Designing a minibinder against a rhodanese-related sulfurtransferase

A tryptophan in a loop is the most distinctive residue of this site, lying near a tyrosine, a phenylalanine and several charged side chains. The target is a rhodanese-related sulfurtransferase from a Verrucomicrobiota bacterium, possibly one domain of it, and the binder is a helical protein of 63 residues. All structures and effects on binding described here come from computer prediction, not from experiment.

Target sequence: MTSATTTSALRRLQRWFQAQCDGDWEHGEGIAIETLDNPGWSLKVSLADTPLEHKAFAELKRDYESETEWLTCFLRDGKFMGACGPQKLEEMMEVFLTWAEES

Starting binder: PSKEDIEKIKKKAKEKKSGMFAFLLQLLEEIVEAIEEEEGEGGEEEEMLEELIKLIEKFLNDN

Predicted complex (target, then binder):
């Protein structure tokens, strides 16, 4: 699909996901986005057998003292792990995508 | 990490009253539960536990 609206984080995530689909990777843990009781969102992206598997990511925290504007991202157990407050889902996706799209 | 080390970190993180630390503590407890359920098979999960504790400590010490 060649949509003209290519700048949104959601569409970028869809494109990255499609690029990883090789008949095997997507049958594993893939990408998971879930709600949190905090409240908030989590993002887990499996990195094994992707170009990101050995790529370094410096863990981050933003606005962690805020109830609604917090965000943390780090690598753990072969996954990109992110969690954020209720209104930070798109920012969290952008953190992952910026990292993933850098050479 | 000892159970004493884990409880110390949990106390400090809970005092922050922070959504981020609440998430990290939930993740920590999931790993501890997985280790307890596997009895004698906690090698990789023990390493994951140690790594998470170090991350939490780093975040507690950063400004």
């Amino acid at each position: 699909m060649t949509s003209a609206t290519t700048t949104s984080a959601l569409r970028r995530l869809q494109r990255w996901f499609q690029a990883q689909c090789d008949g095997d990777w997507e049958h594993g843990e893939g990408i998971a986005i879930e709600t949190l009781d905090n409240p908030g969102w989590s993002l887990k992206v499996s990195l094994a057998d992707t170009p990101l598997e050995h790529k370094a990511f410096a863990e981050l925290k933003r606005d962690y003292e805020s109830e609604t504007e917090w965000l943390t991202c780090f690598l753990r157990d072969g996954k990109f792990m992110g969690a954020c407050g209720p209104q930070k889902l798109e920012e969290m996706m952008e953190v992952f995508l910026t990292w993933a799209e850098e050479s | 990490p000892s159970k004493e080390d884990i409880e110390k970190i949990k106390k400090k993180a809970k005092e922050k009253k922070s959504g981020m630390f609440a998430f990290l503590l939930q993740l920590l407890e999931e790993i501890v539960e997985a280790i307890e359920e596997e009895e004698g098979e906690g090698g990789e999960e023990e390493e994951m536990l140690e790594e998470l504790i170090k991350l939490i400590e780093k975040f507690l010490n950063d400004n």

Each design makes one or more replacements in the parent sequence, meaning the best binder so far, and is compared with it.

What happens when the binder receives S18E, F21Q and L55Y together?

Result: Computed binding goes down sharply. In the parent, loop residue S18 hydrogen-bonds to the backbone of target Y64, F21 in helix 2 grazes that tyrosine, and L55 in helix 3 rests against target E59 and F74. The variant cannot be placed reliably on the target, and the loss cannot be assigned to any one replacement.

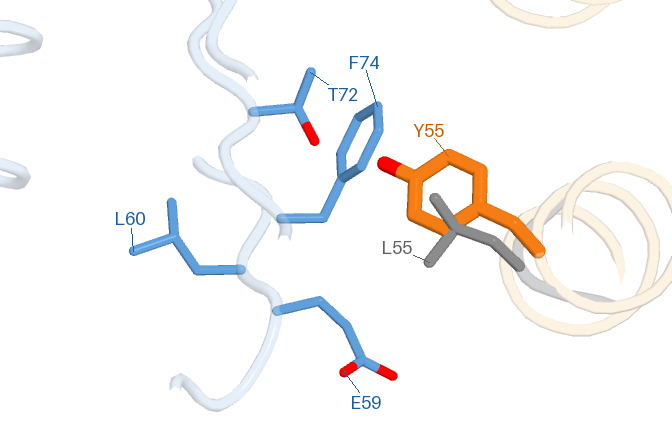
L55Y is overlaid on the parent's pose near target E59, L60, T72 and F74, with the old side chain gray, the new one orange and target residues blue. In every panel, a dashed line is a polar contact in that particular model; the discussion ignores those that don't recur across predictions.

How does F59L, in helix 3, affect the binder?

Result: Predicted binding is reduced. The binder's F59 lies against E59 and K61 on a target strand, whereas the leucine variant has no dependable binding position. A broad ring probably covers the hydrocarbon stems of these charged residues better than leucine does.

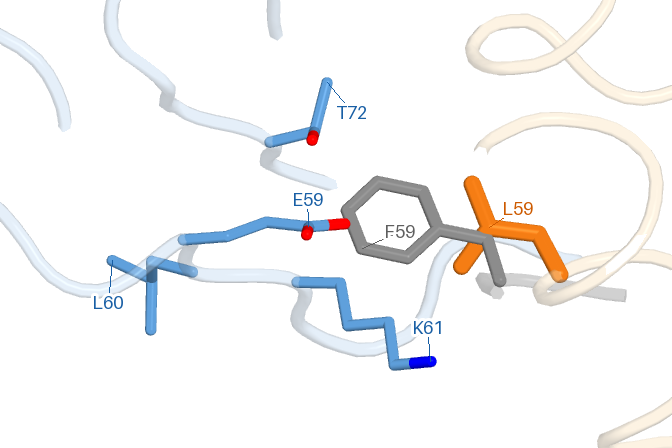
F59L is shown with target E59, L60, K61 and T72.

What does L55Q do on its own?

Result: Computed binding goes down, and the binder's placement becomes uncertain. Leucine supplies a nonpolar surface to target F74 and E59. Glutamine is of similar size, but its amide needs hydrogen-bond partners and is likely a poor match for the phenylalanine ring.

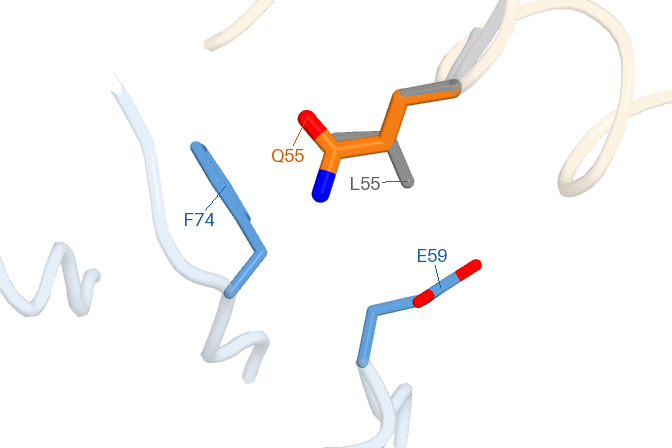
L55Q is superimposed on the parent's pose beside target E59 and F74.

What follows from Q26R in helix 2?

Result: Predicted binding is essentially unchanged. Glutamine only brushes target D37 and N38, while arginine forms a salt bridge with the first and a hydrogen bond with the second. Binder I31 also settles against target R76. The new polar bonds may merely repay the cost of shedding water, and the replacement is not kept.

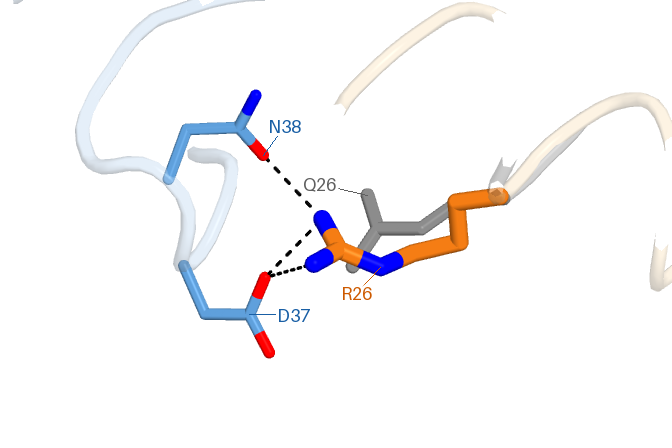
Q26R appears with target D37 and N38.

How does the pair I31Y and L55W fare?

Result: The pair lowers computed binding. I31 in helix 2 has only a light contact with target R76, and L55 sits against target E59 and F74. With larger aromatic residues at both positions, no convincing complex emerges. Crowding is plausible, though either replacement could be responsible.

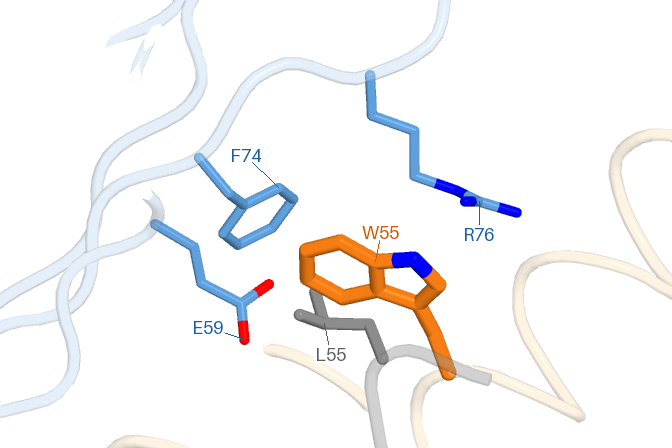
L55W is drawn with target E59, F74 and R76.

What is the effect of F21Y?

Result: Predicted binding is improved, and this design becomes the parent sequence. The phenylalanine skims target Y64, and the tyrosine instead skims target K61. Elsewhere, binder F59 gains a backbone hydrogen bond to K61. The added hydroxyl may suit a partly exposed position or shift the binder a little, but such faint contacts do not fully explain the gain.

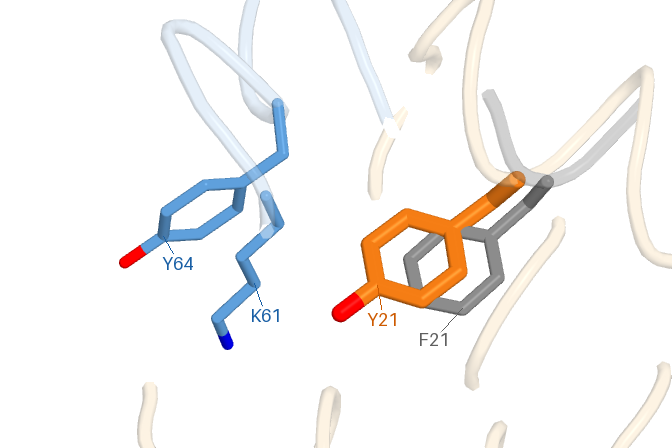
F21Y is shown beside target K61 and Y64.

What happens when M20L is combined with F59L?

Result: Computed binding drops steeply, leaving no trustworthy pose. In the parent, M20 in helix 2 nestles among target K61, W70 and T72, and F59 lies along target E59, L60 and K61. Branched leucine might fit less well than flexible methionine, but F59L is already unfavorable, so M20L cannot be judged separately.

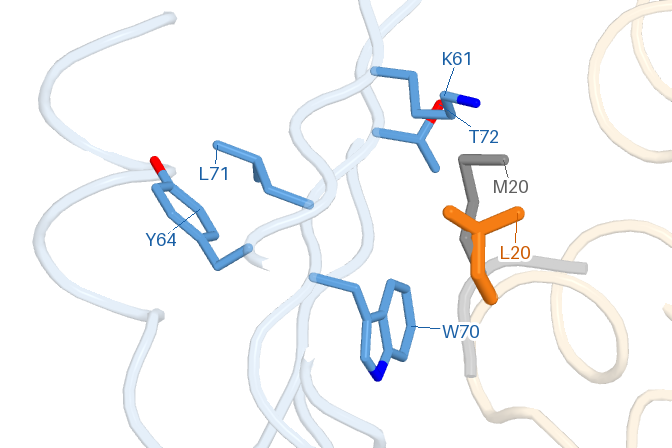
M20L is pictured with target K61, Y64, W70, L71 and T72.

What does F59L alone do now that the parent carries Y21?

Result: Predicted binding is greatly reduced. Leucine keeps the side-chain contact and backbone hydrogen bond with target K61 but loses the ring's contacts with target E59 and L60. A backbone hydrogen bond between binder G19 and target S66 also disappears. Leucine appears too small to span this stretch of strand.

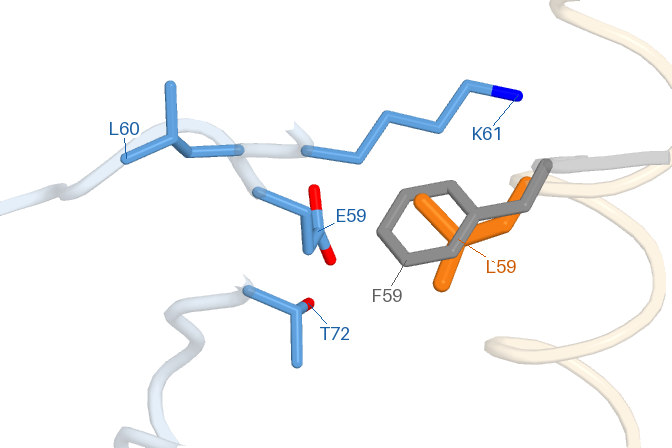
F59L is seen against target E59, L60, K61 and T72.

How does F59L fare alongside D62S?

Result: Computed binding goes down, though less than with F59L alone. Leucine again reaches only target K61, and the bond from binder G19 to target S66 is again missing. In the binder's terminal loop, D62 has little contact with K61, whereas serine hydrogen-bonds to it, including through the backbone. This may offset part of the loss, but the parent stays ahead.

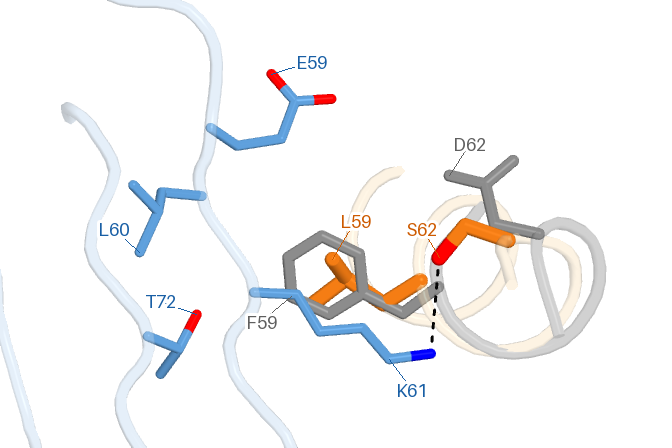
F59L and D62S are shown with target E59, L60, K61 and T72.

What comes of I31L?

Result: Predicted binding stays about level, and the replacement is not carried forward. Both isomers make only glancing contact with target R76. Binder M48 gains contact with target D77 while binder L27 loses contact with R76, changes that may cancel out.

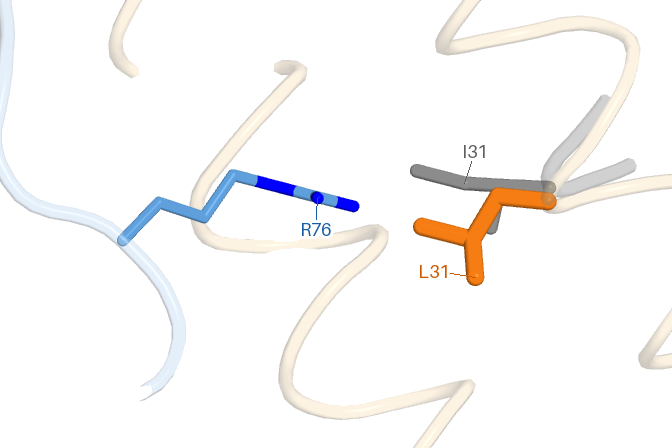
I31L is drawn next to target R76.

What happens with K17F, L24E and F59L together?

Result: Computed binding falls a long way, and no reliable arrangement is found. Loop residue K17 lightly touches target E65, S66 and E67 in the parent, and L24 in helix 2 rests on target F74. The replacements remove a positive charge near acidic residues, put a carboxylate by a nonpolar ring and remove the ring that covers target E59 to K61. Each could hurt, but F59L alone already causes a large loss.

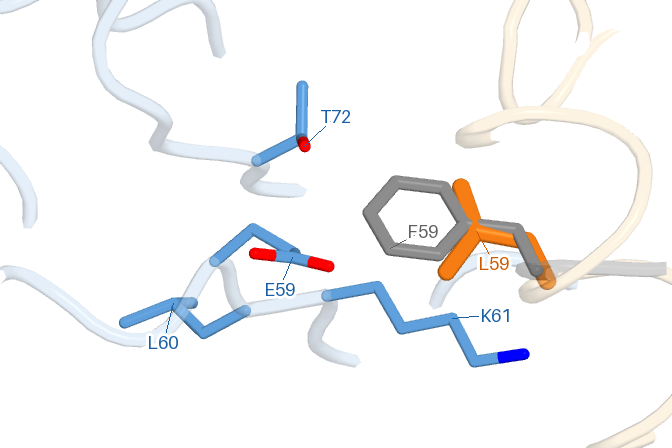
F59L is laid onto the parent's pose with target E59, L60, K61 and T72.

How does the binder respond to M20Y?

Result: Predicted binding is strongly reduced. Methionine fits among target K61, W70 and T72, but with tyrosine the binder has no well-defined position. The likely reason is that a wide, rigid ring cannot follow a space that a slender, flexible chain can.

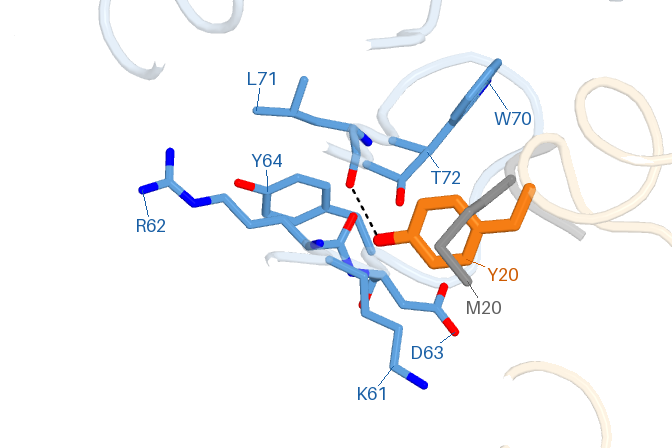
M20Y is shown among target K61, R62, D63, Y64, W70, L71 and T72.

What do L55F and D62N do together?

Result: Computed binding goes down markedly, and the pose becomes unreliable. Phenylalanine adds bulk where L55 meets target E59 and F74, and asparagine removes a negative charge near target K61. Every design with an aromatic residue at binder position 55 fares poorly, which suggests limited room, although each also carries another replacement.

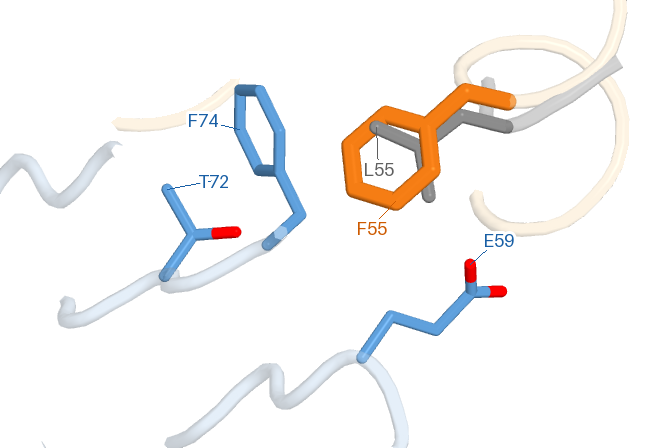
L55F appears with target E59, T72 and F74.

What is the effect of M48Q and K58R, both in helix 3?

Result: Predicted binding is improved, and both replacements enter the parent sequence. M48 only brushes target R76, whereas glutamine lies against target D77 and hydrogen-bonds to it. Arginine preserves the lysine's salt bridge with target E59. An amide plausibly suits this charged edge better than methionine, but the two replacements are not tested apart. The bond from binder G19 to target S66 is lost here too, so it seems dispensable.

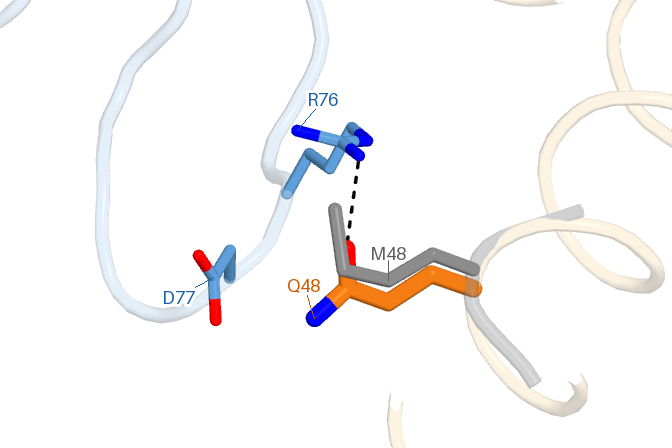
M48Q is pictured with target R76 and D77.

How do G19P, E38A and N63Q fare as a group?

Result: Computed binding goes up, making this design the new parent sequence. At the start of helix 2, proline retains glycine's backbone hydrogen bond to target N38 and adds contact with target W70. Binder S18 and M20 also close onto target Y64. Binder positions 38 and 63 make no lasting contact before or after. Proline, which can stiffen a helix's first turn, is the likeliest contributor, though it is not isolated.

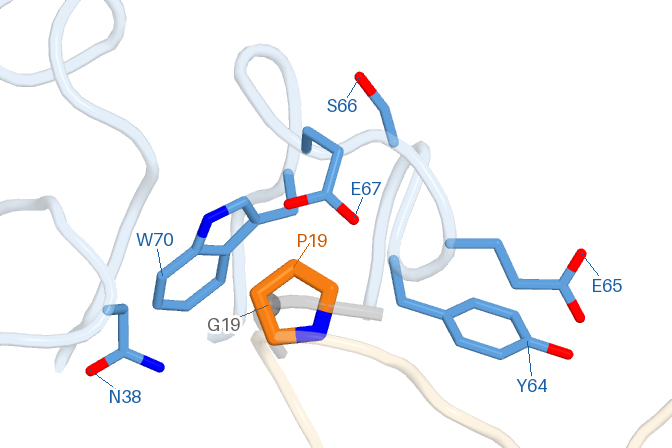
G19P is shown with target N38, Y64, E65, S66, E67 and W70.

What does E15A, in helix 1, change?

Result: Predicted binding is practically unchanged, and the replacement is not kept. Neither glutamate nor alanine stays in contact with the target, which is consistent with a position outside the interface.

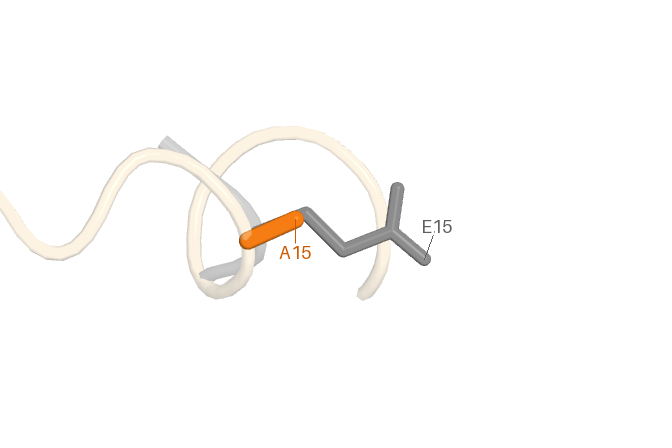
E15A is shown with no target residue close enough to draw.

The best design overall carries G19P, F21Y, E38A, M48Q, K58R and N63Q. Its predicted binding is far better than that of the starting binder, and its interface is modelled with confidence.

Final binder: PSKEDIEKIKKKAKEKKSPMYAFLLQLLEEIVEAIEEAEGEGGEEEEQLEELIKLIERFLNDQ

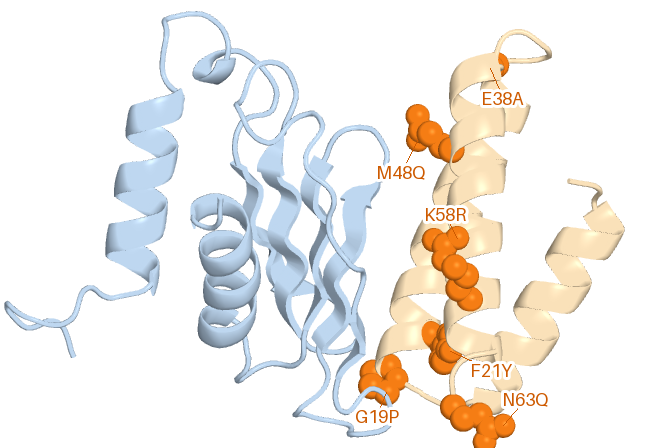
The whole final complex shows the target in pale blue and the binder in pale orange, with side chains that differ from the start as orange spheres.

The predictions favor a nonpolar center supplied by helices 2 and 3. Binder M20 offers a flexible chain to target K61, Y64, W70 and T72, while P19 meets W70 and Y21 meets Y64. Binder F23 covers target L36, W70, F74 and A83, and L24, L27 and L55 gather around F74, although F23 and L27 are never varied. The best-supported preference is for phenylalanine over leucine at binder position 59, along target E59 to K61.

Around that center, the favored design uses polar partners. Binder S18 hydrogen-bonds to the backbone of target Y64, and Q48 to target R76 and D77. Binder R58 pairs with target E59, and D62 with target K61. Binder E44 remains close to the like-charged target D77, a possible repulsion that is untested.

The predictions argue against tyrosine at binder position 20, glutamine at 55 and leucine at 59. With less certainty, they also discourage aromatic bulk at 55 and a negative charge at 24. An extra salt bridge, such as the one from Q26R, does not necessarily raise computed binding.